# Editing an antibody Fv against RaiA

The starting design is an antibody Fv modelled against the ribosome-associated translation inhibitor RaiA from Candidatus Wolfebacteria. Its VH lies mainly across the target's strands, while its VL meets a helix and a lysine-bearing loop.

Target: MDMQINIKATNLELTPAIREYIEIKIGSLKRFLKRFEDKSEIEVFVEIARTTRHHHKGNVFYAEVTFSIGKKIFRAEHSDWNIRVAIDRVKDKLQEEIKKYKETKLKITKLK

Starting design: VH: QVQLQESGPGLVAPSQSLSITCTVSGFFFNPQLLNWVRQPPGKGLEWLGMITLSGSTYYNSALKSRLSISKDNSKSQVFLKMNSLHTDDTARYYCARMTSNYMSYWGQGTTLTVSS VL: DIVLTQSPASLSASVGETVTITCRASGNVDVDLAWYQQKQGKSPQLLVYYVLNLKDGVPSRFSGSGSGTQYSLKINSLQPEDFGSYYCQHSGSWGETFGGGTKLEIK

Folding the sequences together gives this model.
Amino acid sequence: MDMQINIKATNLELTPAIREYIEIKIGSLKRFLKRFEDKSEIEVFVEIARTTRHHHKGNVFYAEVTFSIGKKIFRAEHSDWNIRVAIDRVKDKLQEEIKKYKETKLKITKLK
Amino acid sequence: QVQLQESGPGLVAPSQSLSITCTVSGFFFNPQLLNWVRQPPGKGLEWLGMITLSGSTYYNSALKSRLSISKDNSKSQVFLKMNSLHTDDTARYYCARMTSNYMSYWGQGTTLTVSS
Amino acid sequence: DIVLTQSPASLSASVGETVTITCRASGNVDVDLAWYQQKQGKSPQLLVYYVLNLKDGVPSRFSGSGSGTQYSLKINSLQPEDFGSYYCQHSGSWGETFGGGTKLEIK
């Protein structure tokens, strides 16, 4: 099952280097989605942005990622002083959200 | 931060049509995973429908024949249309964005009164 | 379509009491069940997702539990700010469903 990554940049140039960084970092989450792959197409939407018109503010870069697997979604966002750091934090948040979902399923099925 | 704001006509006569707009503001421009939920005065929440990332629509089966949801990505807007209004359609109408199968962002809602 | 039946429809309790609100599903909802709080005149707010996971900022006196078709929201040591209405919600293949709601009044 292919993971389709769609990237939109707002007030920010989507360079080949940033695109590759997104595809590697966000694509790495595929291994945590193995149990969903047999059921649905995986669509990934990424938005990166420069978020403030006040350019001297600290956390001016924004990243948001949504994984869509049928109706199931996992979404995270983060703002940072560096777009690559924002992407890293979104990846970590998504991984944690997927983990919570899986752990809850295990806890529920193992229940006493 | 993501903000959602509903706007609509306020008062509509029976048998007419409703059109409500949800405007999404913030950093993302794709107004997807938006749900419409209504709440009659003093009553509970009723899901009306949603529009997904791909543009597919799903509707409450009891209301499906009267509902239409569409979007305009260029304006960051999602639209709810409901035909053949009854006084029972009087409610506060919310739009809400879904994350991981729960609605994490809600608008303030807009009140629709259906009355002669 | 999944139907969610909440009970009780309303209840009154004193500050410091423990209350439990239940949500029964007409079919298996797996772990796709959430709880929302709605204070008078406000929009609903998420409390619990995936049955038992508290949203950030929600006090630990709230807890969710259940499996299959039976689910509960428990509020320990009730506080004045906890009054309002509570809704369970399921996200299914064909759409979203809310329970009928439980109105919690503080004595």

All structures and changes in binding are computed, and none has been checked by experiment. Numbering is sequential along each chain. Binder residues are marked VH or VL; unmarked ones belong to the target. Each mutant is compared with the template, the best design so far.

## Asparagine in place of VL Val31

VL Val31, in CDR-L1, rests against Tyr101, Thr104, Lys105 and Ile108 of the helix. What does asparagine do here?

Prediction: Binding is weaker, and the mutant cannot be placed with confidence. A polar amide probably suits this largely nonpolar patch poorly.

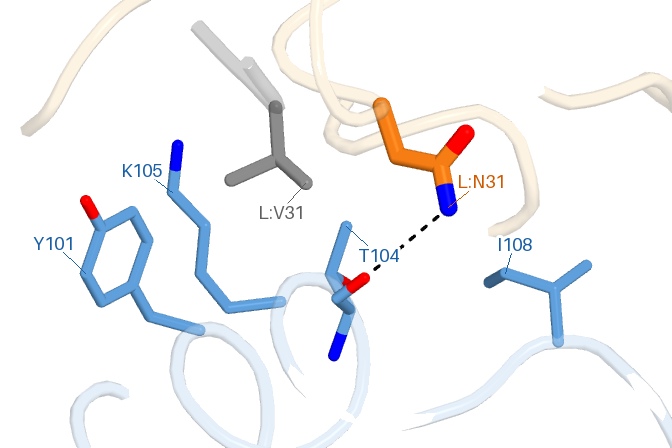
Asparagine in place of VL Val31 near Tyr101, Thr104, Lys105 and Ile108, with the old side chain gray, the new one orange and target residues blue. The close-ups each come from a single predicted structure, whose polar contacts are dashed; some don't hold up in repeat predictions, and the text doesn't count them.

## Histidine in place of VL Leu52

VL Leu52, in CDR-L2, lies against Thr104. How does histidine compare?

Prediction: The mutant binds more weakly, with no reliable pose. The rigid, polar ring may fit the helix surface less well than leucine.

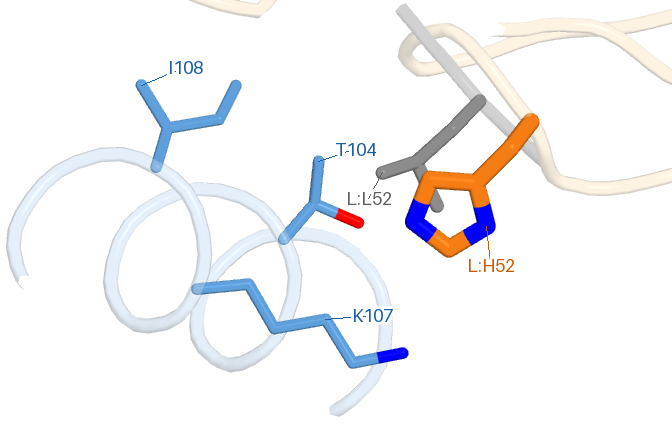
Histidine in place of VL Leu52, with Thr104, Lys107 and Ile108.

## Tryptophan in place of VH Phe27

VH Phe27, in CDR-H1, contacts Thr51 and Tyr62. What comes of tryptophan's larger ring?

Prediction: Binding is about the same, so the template stays. Tryptophan keeps both contacts and adds Thr10 and Ala49, suggesting room for bulk but little reward.

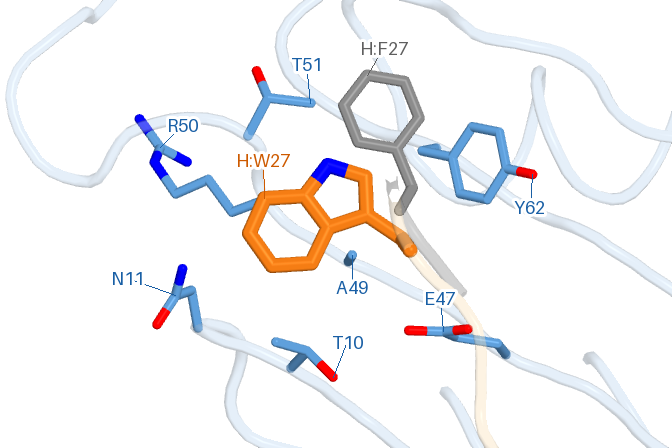
Tryptophan in place of VH Phe27, with Thr10, Ala49, Thr51 and Tyr62.

## Aspartate in place of VL Ser93

VL Ser93, in CDR-L3, only grazes Lys71. What happens with aspartate?

Prediction: Binding is stronger, and this mutant becomes the template. Aspartate also just brushes Lys71; elsewhere, VL Asn53 gains contact with Lys100 and VH Ser100 loses its hydrogen bonds to Ile73. These shifts do not clearly explain the gain, though attraction to nearby lysines may contribute.

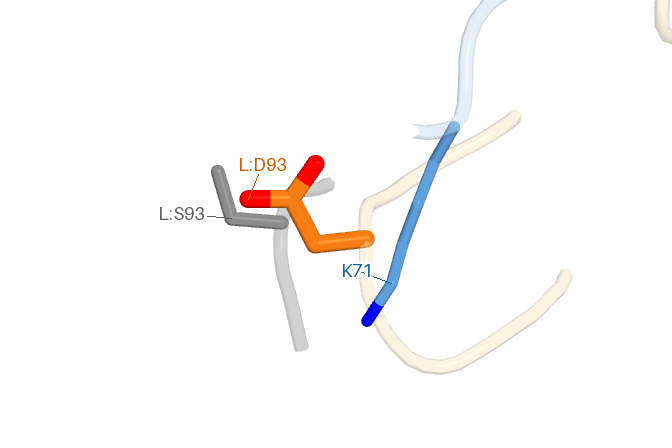
Aspartate in place of VL Ser93, with Lys71.

## Arginine in place of VH Phe28, tyrosine in place of VL Asp30

VH Phe28 has no steady contact in this template, while VL Asp30 forms a salt bridge with Lys105. How does the double mutant fare?

Prediction: Binding is much weaker. Arginine pairs with Glu64, but tyrosine gives up the Lys105 bridge and scarcely reaches Ile108 and Thr109. The lost bridge is a plausible cause, though neither edit is tested alone.

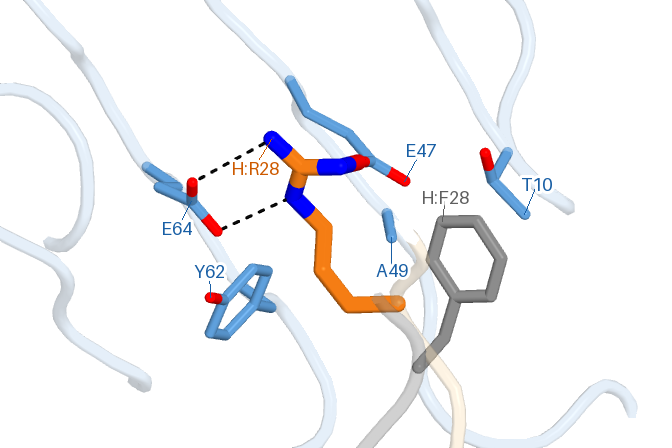
Arginine in place of VH Phe28, with Glu47, Tyr62 and Glu64.

## Leucine in place of VL Tyr50

VL Tyr50, in CDR-L2, leans on Tyr101. What if it becomes leucine?

Prediction: Weaker binding follows. Leucine contacts Lys100 and Tyr101, and VH Ser100 regains its bonds to Ile73, but VL Asp32 loses its salt bridge with Lys72. The aromatic ring may help hold this region in register.

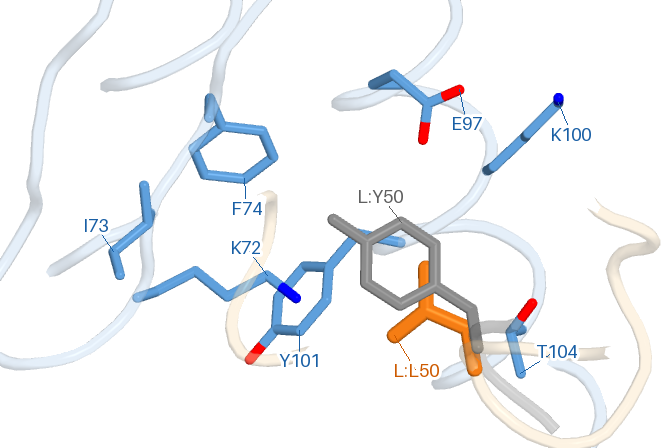
Leucine in place of VL Tyr50, with Lys72, Lys100 and Tyr101.

## Methionine in place of VL Val51

VL Val51 makes only glancing contact with Thr104. What does the longer methionine do?

Prediction: It weakens binding, despite reaching Ile108. Hydrogen bonds shift around Lys71 and Ile73, so valine may matter more for seating CDR-L2 than for touching the target.

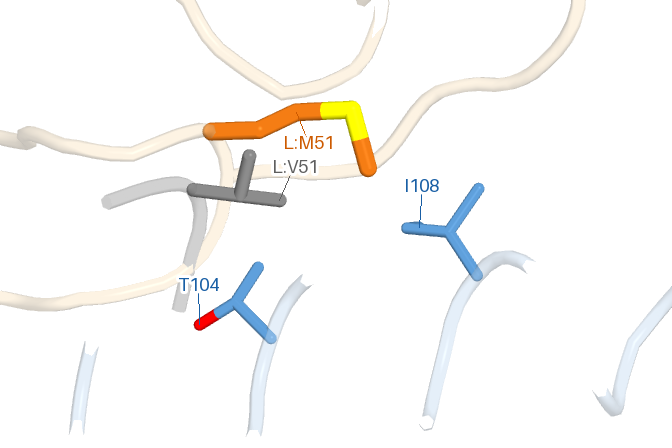
Methionine in place of VL Val51, with Thr104 and Ile108.

## Tyrosine in place of VH Phe28, leucine in place of VL Asp93

VH Phe28 lacks a steady partner, and VL Asp93 sits at the fringe of Lys71. What follows from editing both?

Prediction: Binding is weaker. Tyrosine skims Glu47 and Tyr62, leucine hardly meets Lys71, and VH Asn101 loses its hydrogen bond to the Lys71 backbone. Removing the negative charge may be responsible, but the edits are not separated.

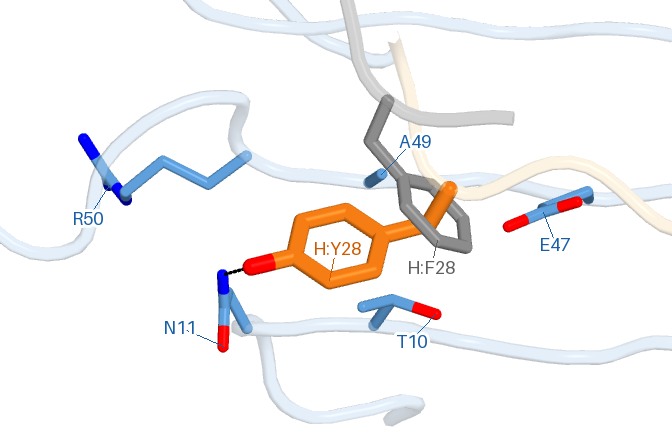
Tyrosine in place of VH Phe28, with Thr10, Glu47 and Ala49.

## Leucine in place of VL Val31

VL Val31 still sits among Tyr101, Thr104, Lys105 and Ile108. How does leucine, one carbon larger, compare?

Prediction: This mutant binds more weakly. Leucine touches the same residues, so the contacts offer no explanation. Taken with the asparagine mutant, this suggests that valine's compact shape matters along with its nonpolar character.

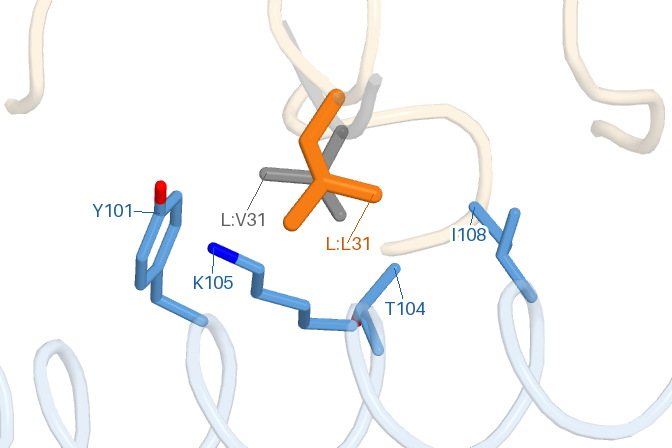
Leucine in place of VL Val31, with Tyr101, Thr104, Lys105 and Ile108.

## Tryptophan in place of VL Tyr49, proline in place of VL Tyr50

The framework residue VL Tyr49 hydrogen-bonds to Glu97 and Lys100, and VL Tyr50 rests on Tyr101. What happens when both change?

Prediction: Binding is far weaker, and no trustworthy pose emerges. Tryptophan lacks the bonding hydroxyl, while proline removes an aromatic ring and constrains the backbone; either could be the cause.

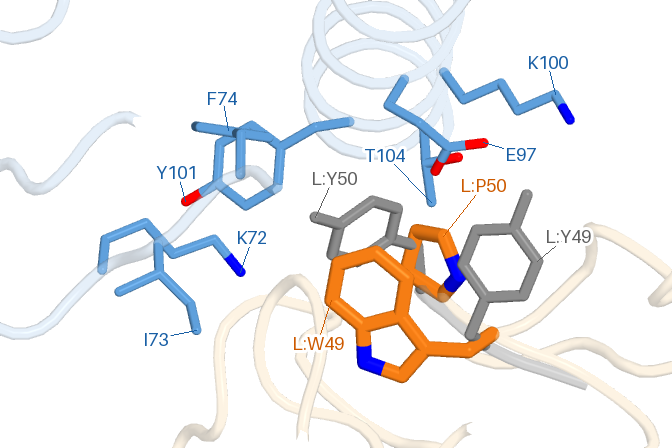
Tryptophan and proline in place of VL Tyr49 and VL Tyr50, overlaid on the template's pose, with Glu97, Lys100 and Tyr101.

## Alanine in place of VL Val51

VL Val51 only brushes Thr104. What does trimming it to alanine do?

Prediction: Binding becomes much weaker, and the pose is uncertain. So light a contact cannot explain this. With methionine also weaker, valine's branched shape probably supports the loop.

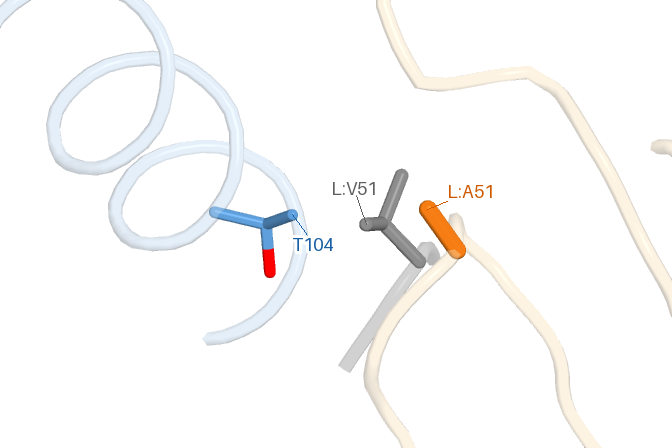
Alanine in place of VL Val51, with Thr104.

## Serine in place of VH Leu53

VH Leu53, in CDR-H2, covers Phe45 and Thr66 on the strands. How does serine fare?

Prediction: Binding is weaker. Serine hardly reaches Phe45 and leaves Thr66, and VH Asn101 loses its bond to the Lys71 backbone. A small polar group likely leaves this hydrophobic spot uncovered.

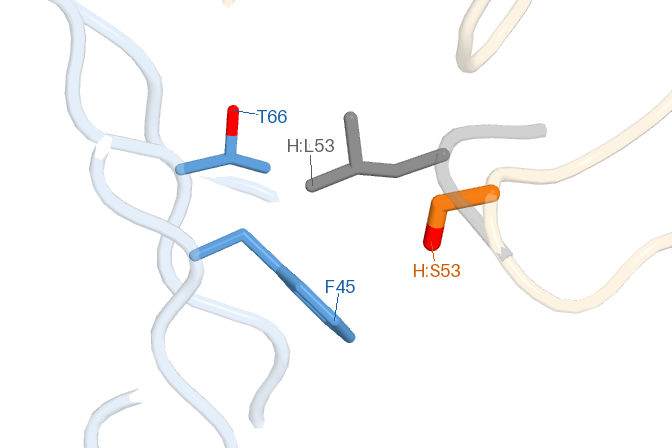
Serine in place of VH Leu53, with Phe45 and Thr66.

## Valine in place of VL Tyr49, glutamate in place of VL Asn53

VL Tyr49 bonds to Glu97 and Lys100, while VL Asn53 lies against Lys100 and bonds to Thr104. What does this pair of edits do?

Prediction: The mutant binds far more weakly and has no dependable pose. Valine cannot make tyrosine's hydrogen bonds, and glutamate cannot donate one as asparagine can. Either change might loosen the hold on the helix.

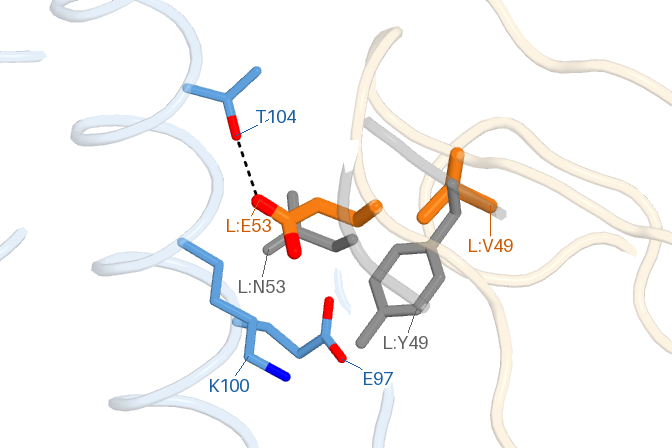
Valine and glutamate in place of VL Tyr49 and VL Asn53, with Glu97, Lys100 and Thr104.

## Glycine in place of VH Thr99, asparagine in place of VH Ser100

In CDR-H3, VH Thr99 grazes Arg75, and VH Ser100 lightly touches Ile73, Phe74, Arg75 and Glu97. What if both change?

Prediction: Binding is stronger, and both edits enter the template. Asparagine hydrogen-bonds to the Arg75 backbone and rests against Glu97, though VH Asn101 loses its Lys71 bond. Glycine, still barely in contact, may let the loop settle against the strand, but its share is not isolated.

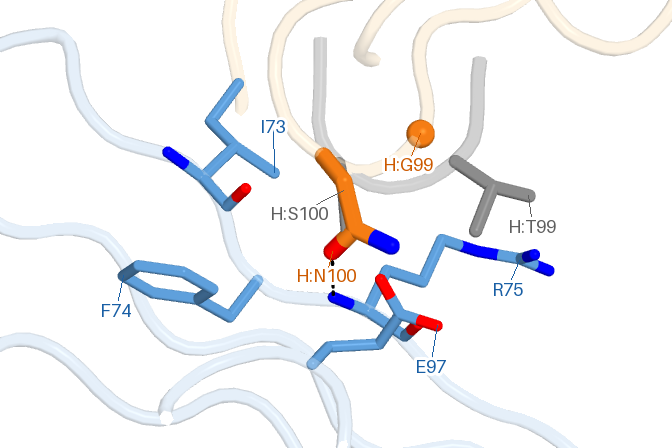
Glycine and asparagine in place of VH Thr99 and VH Ser100, with Ile73, Arg75 and Glu97.

## Tryptophan in place of VH Thr52, aspartate in place of VL Gly95

Neither VH Thr52, in CDR-H2, nor VL Gly95, in CDR-L3, steadily touches the target. What do tryptophan and aspartate bring?

Prediction: They give stronger binding together and are carried forward. Tryptophan lies against Lys71 and Ile73, and the aspartate's backbone hydrogen-bonds to Lys71. VH Asn101, VL Ser91 and VL Gly92 also gain bonds to that lysine. Enclosing it from both chains probably helps, though neither edit can be credited alone.

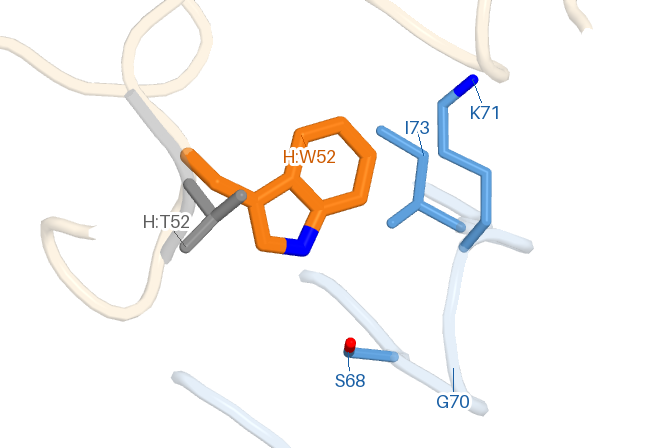
Tryptophan in place of VH Thr52, with Ser68, Gly70, Lys71 and Ile73.

## Serine in place of VH Phe28, tyrosine in place of VH Phe29

VH Phe28 now contacts Thr10 and Thr51, and VH Phe29 meets Glu47 and Glu64. How does this CDR-H1 mutant compare?

Prediction: Binding is essentially unchanged, and the template stays. Serine makes only faint contacts, while tyrosine lies against Thr10, Glu47 and Ala49, perhaps making up for the missing ring.

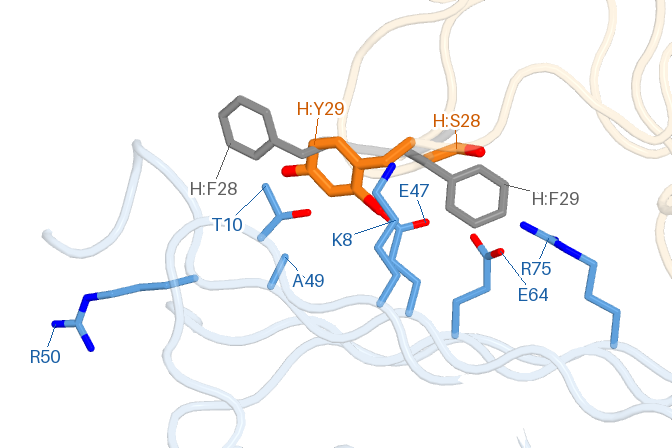
Serine and tyrosine in place of VH Phe28 and VH Phe29, with Thr10, Glu47, Ala49 and Glu64.

## Serine in place of both VH Phe28 and VH Asn100

VH Phe28 touches Thr10 and Thr51, and VH Asn100 hydrogen-bonds to Glu97 and the Arg75 backbone. What do two serines do?

Prediction: Binding stays about level, so neither edit is kept. VH Ser28 bonds to Glu64, VH Ser100 retains the Arg75 backbone bond, and VH Tyr102 picks up a bond to Glu97. Asparagine itself therefore seems dispensable in this setting.

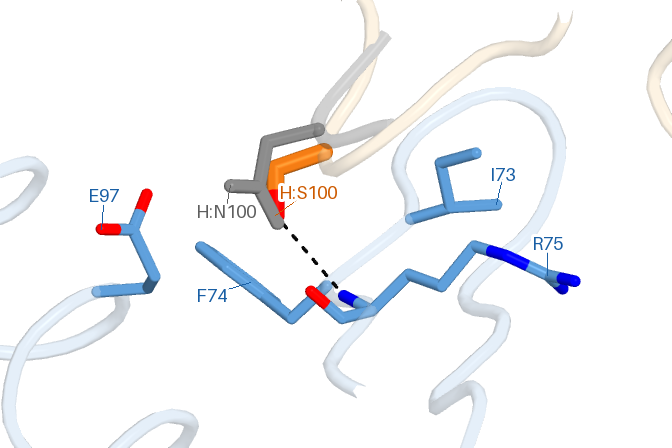
Serine in place of VH Asn100, with Ile73, Arg75 and Glu97.

## Arginine in place of VH Asn100

VH Asn100 links Glu97 and the Arg75 backbone. What happens with arginine?

Prediction: Binding is weaker. Arginine forms a salt bridge with Glu97 but drops the backbone bond that asparagine and serine both make. VL Tyr49 and VL Tyr50 lose packing against Glu97 and Lys100 respectively, suggesting that the long side chain crowds them.

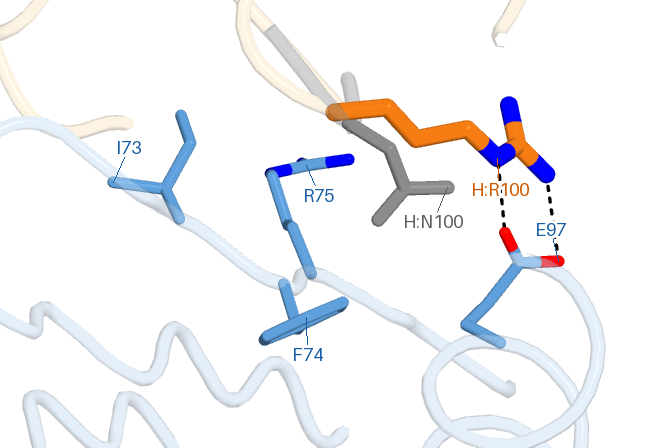
Arginine in place of VH Asn100, with Ile73, Arg75 and Glu97.

## The best design and what RaiA favors

The best design carries VH Trp52, VH Gly99, VH Asn100, VL Asp93 and VL Asp95. Its interface is confidently modelled, and its predicted binding is far stronger than the starting design's.

Final design: VH: QVQLQESGPGLVAPSQSLSITCTVSGFFFNPQLLNWVRQPPGKGLEWLGMIWLSGSTYYNSALKSRLSISKDNSKSQVFLKMNSLHTDDTARYYCARMGNNYMSYWGQGTTLTVSS VL: DIVLTQSPASLSASVGETVTITCRASGNVDVDLAWYQQKQGKSPQLLVYYVLNLKDGVPSRFSGSGSGTQYSLKINSLQPEDFGSYYCQHSGDWDETFGGGTKLEIK

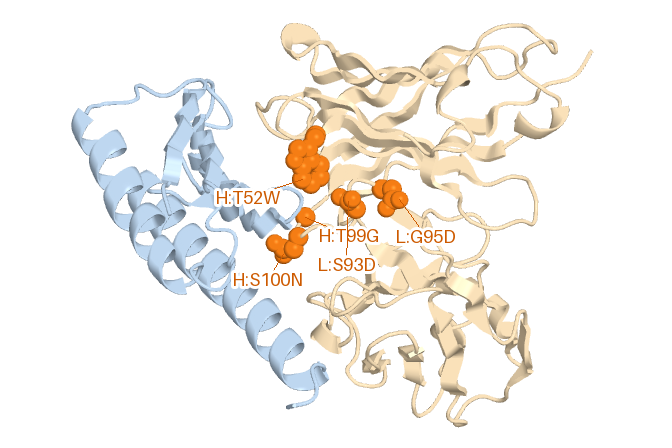
The final complex, with the target pale blue, the binder pale orange and side chains that differ from the start as orange spheres.

Along the helix, the predictions favor compact valine at VL 31, leucine at VL 52 and tyrosine at VL 50, with valine at VL 51 probably supporting the loop. They also favor keeping the hydrogen bonds of VL Tyr49 and VL Asn53 and the salt bridge from VL Asp30 to Lys105, although these are edited only in pairs.

Around Lys71 and Ile73, the favored arrangement combines an acidic CDR-L3 with a large aromatic at VH 52. On the strands, it has hydrophobic VH Leu53 over Phe45 and a small polar residue at VH 100, next to VH Gly99, bonding to the Arg75 backbone. CDR-H1 appears more tolerant.

The predictions argue against polar replacements at the nonpolar contacts, resizing either VL valine, and placing a long side chain at VH 100, even one that gains a salt bridge.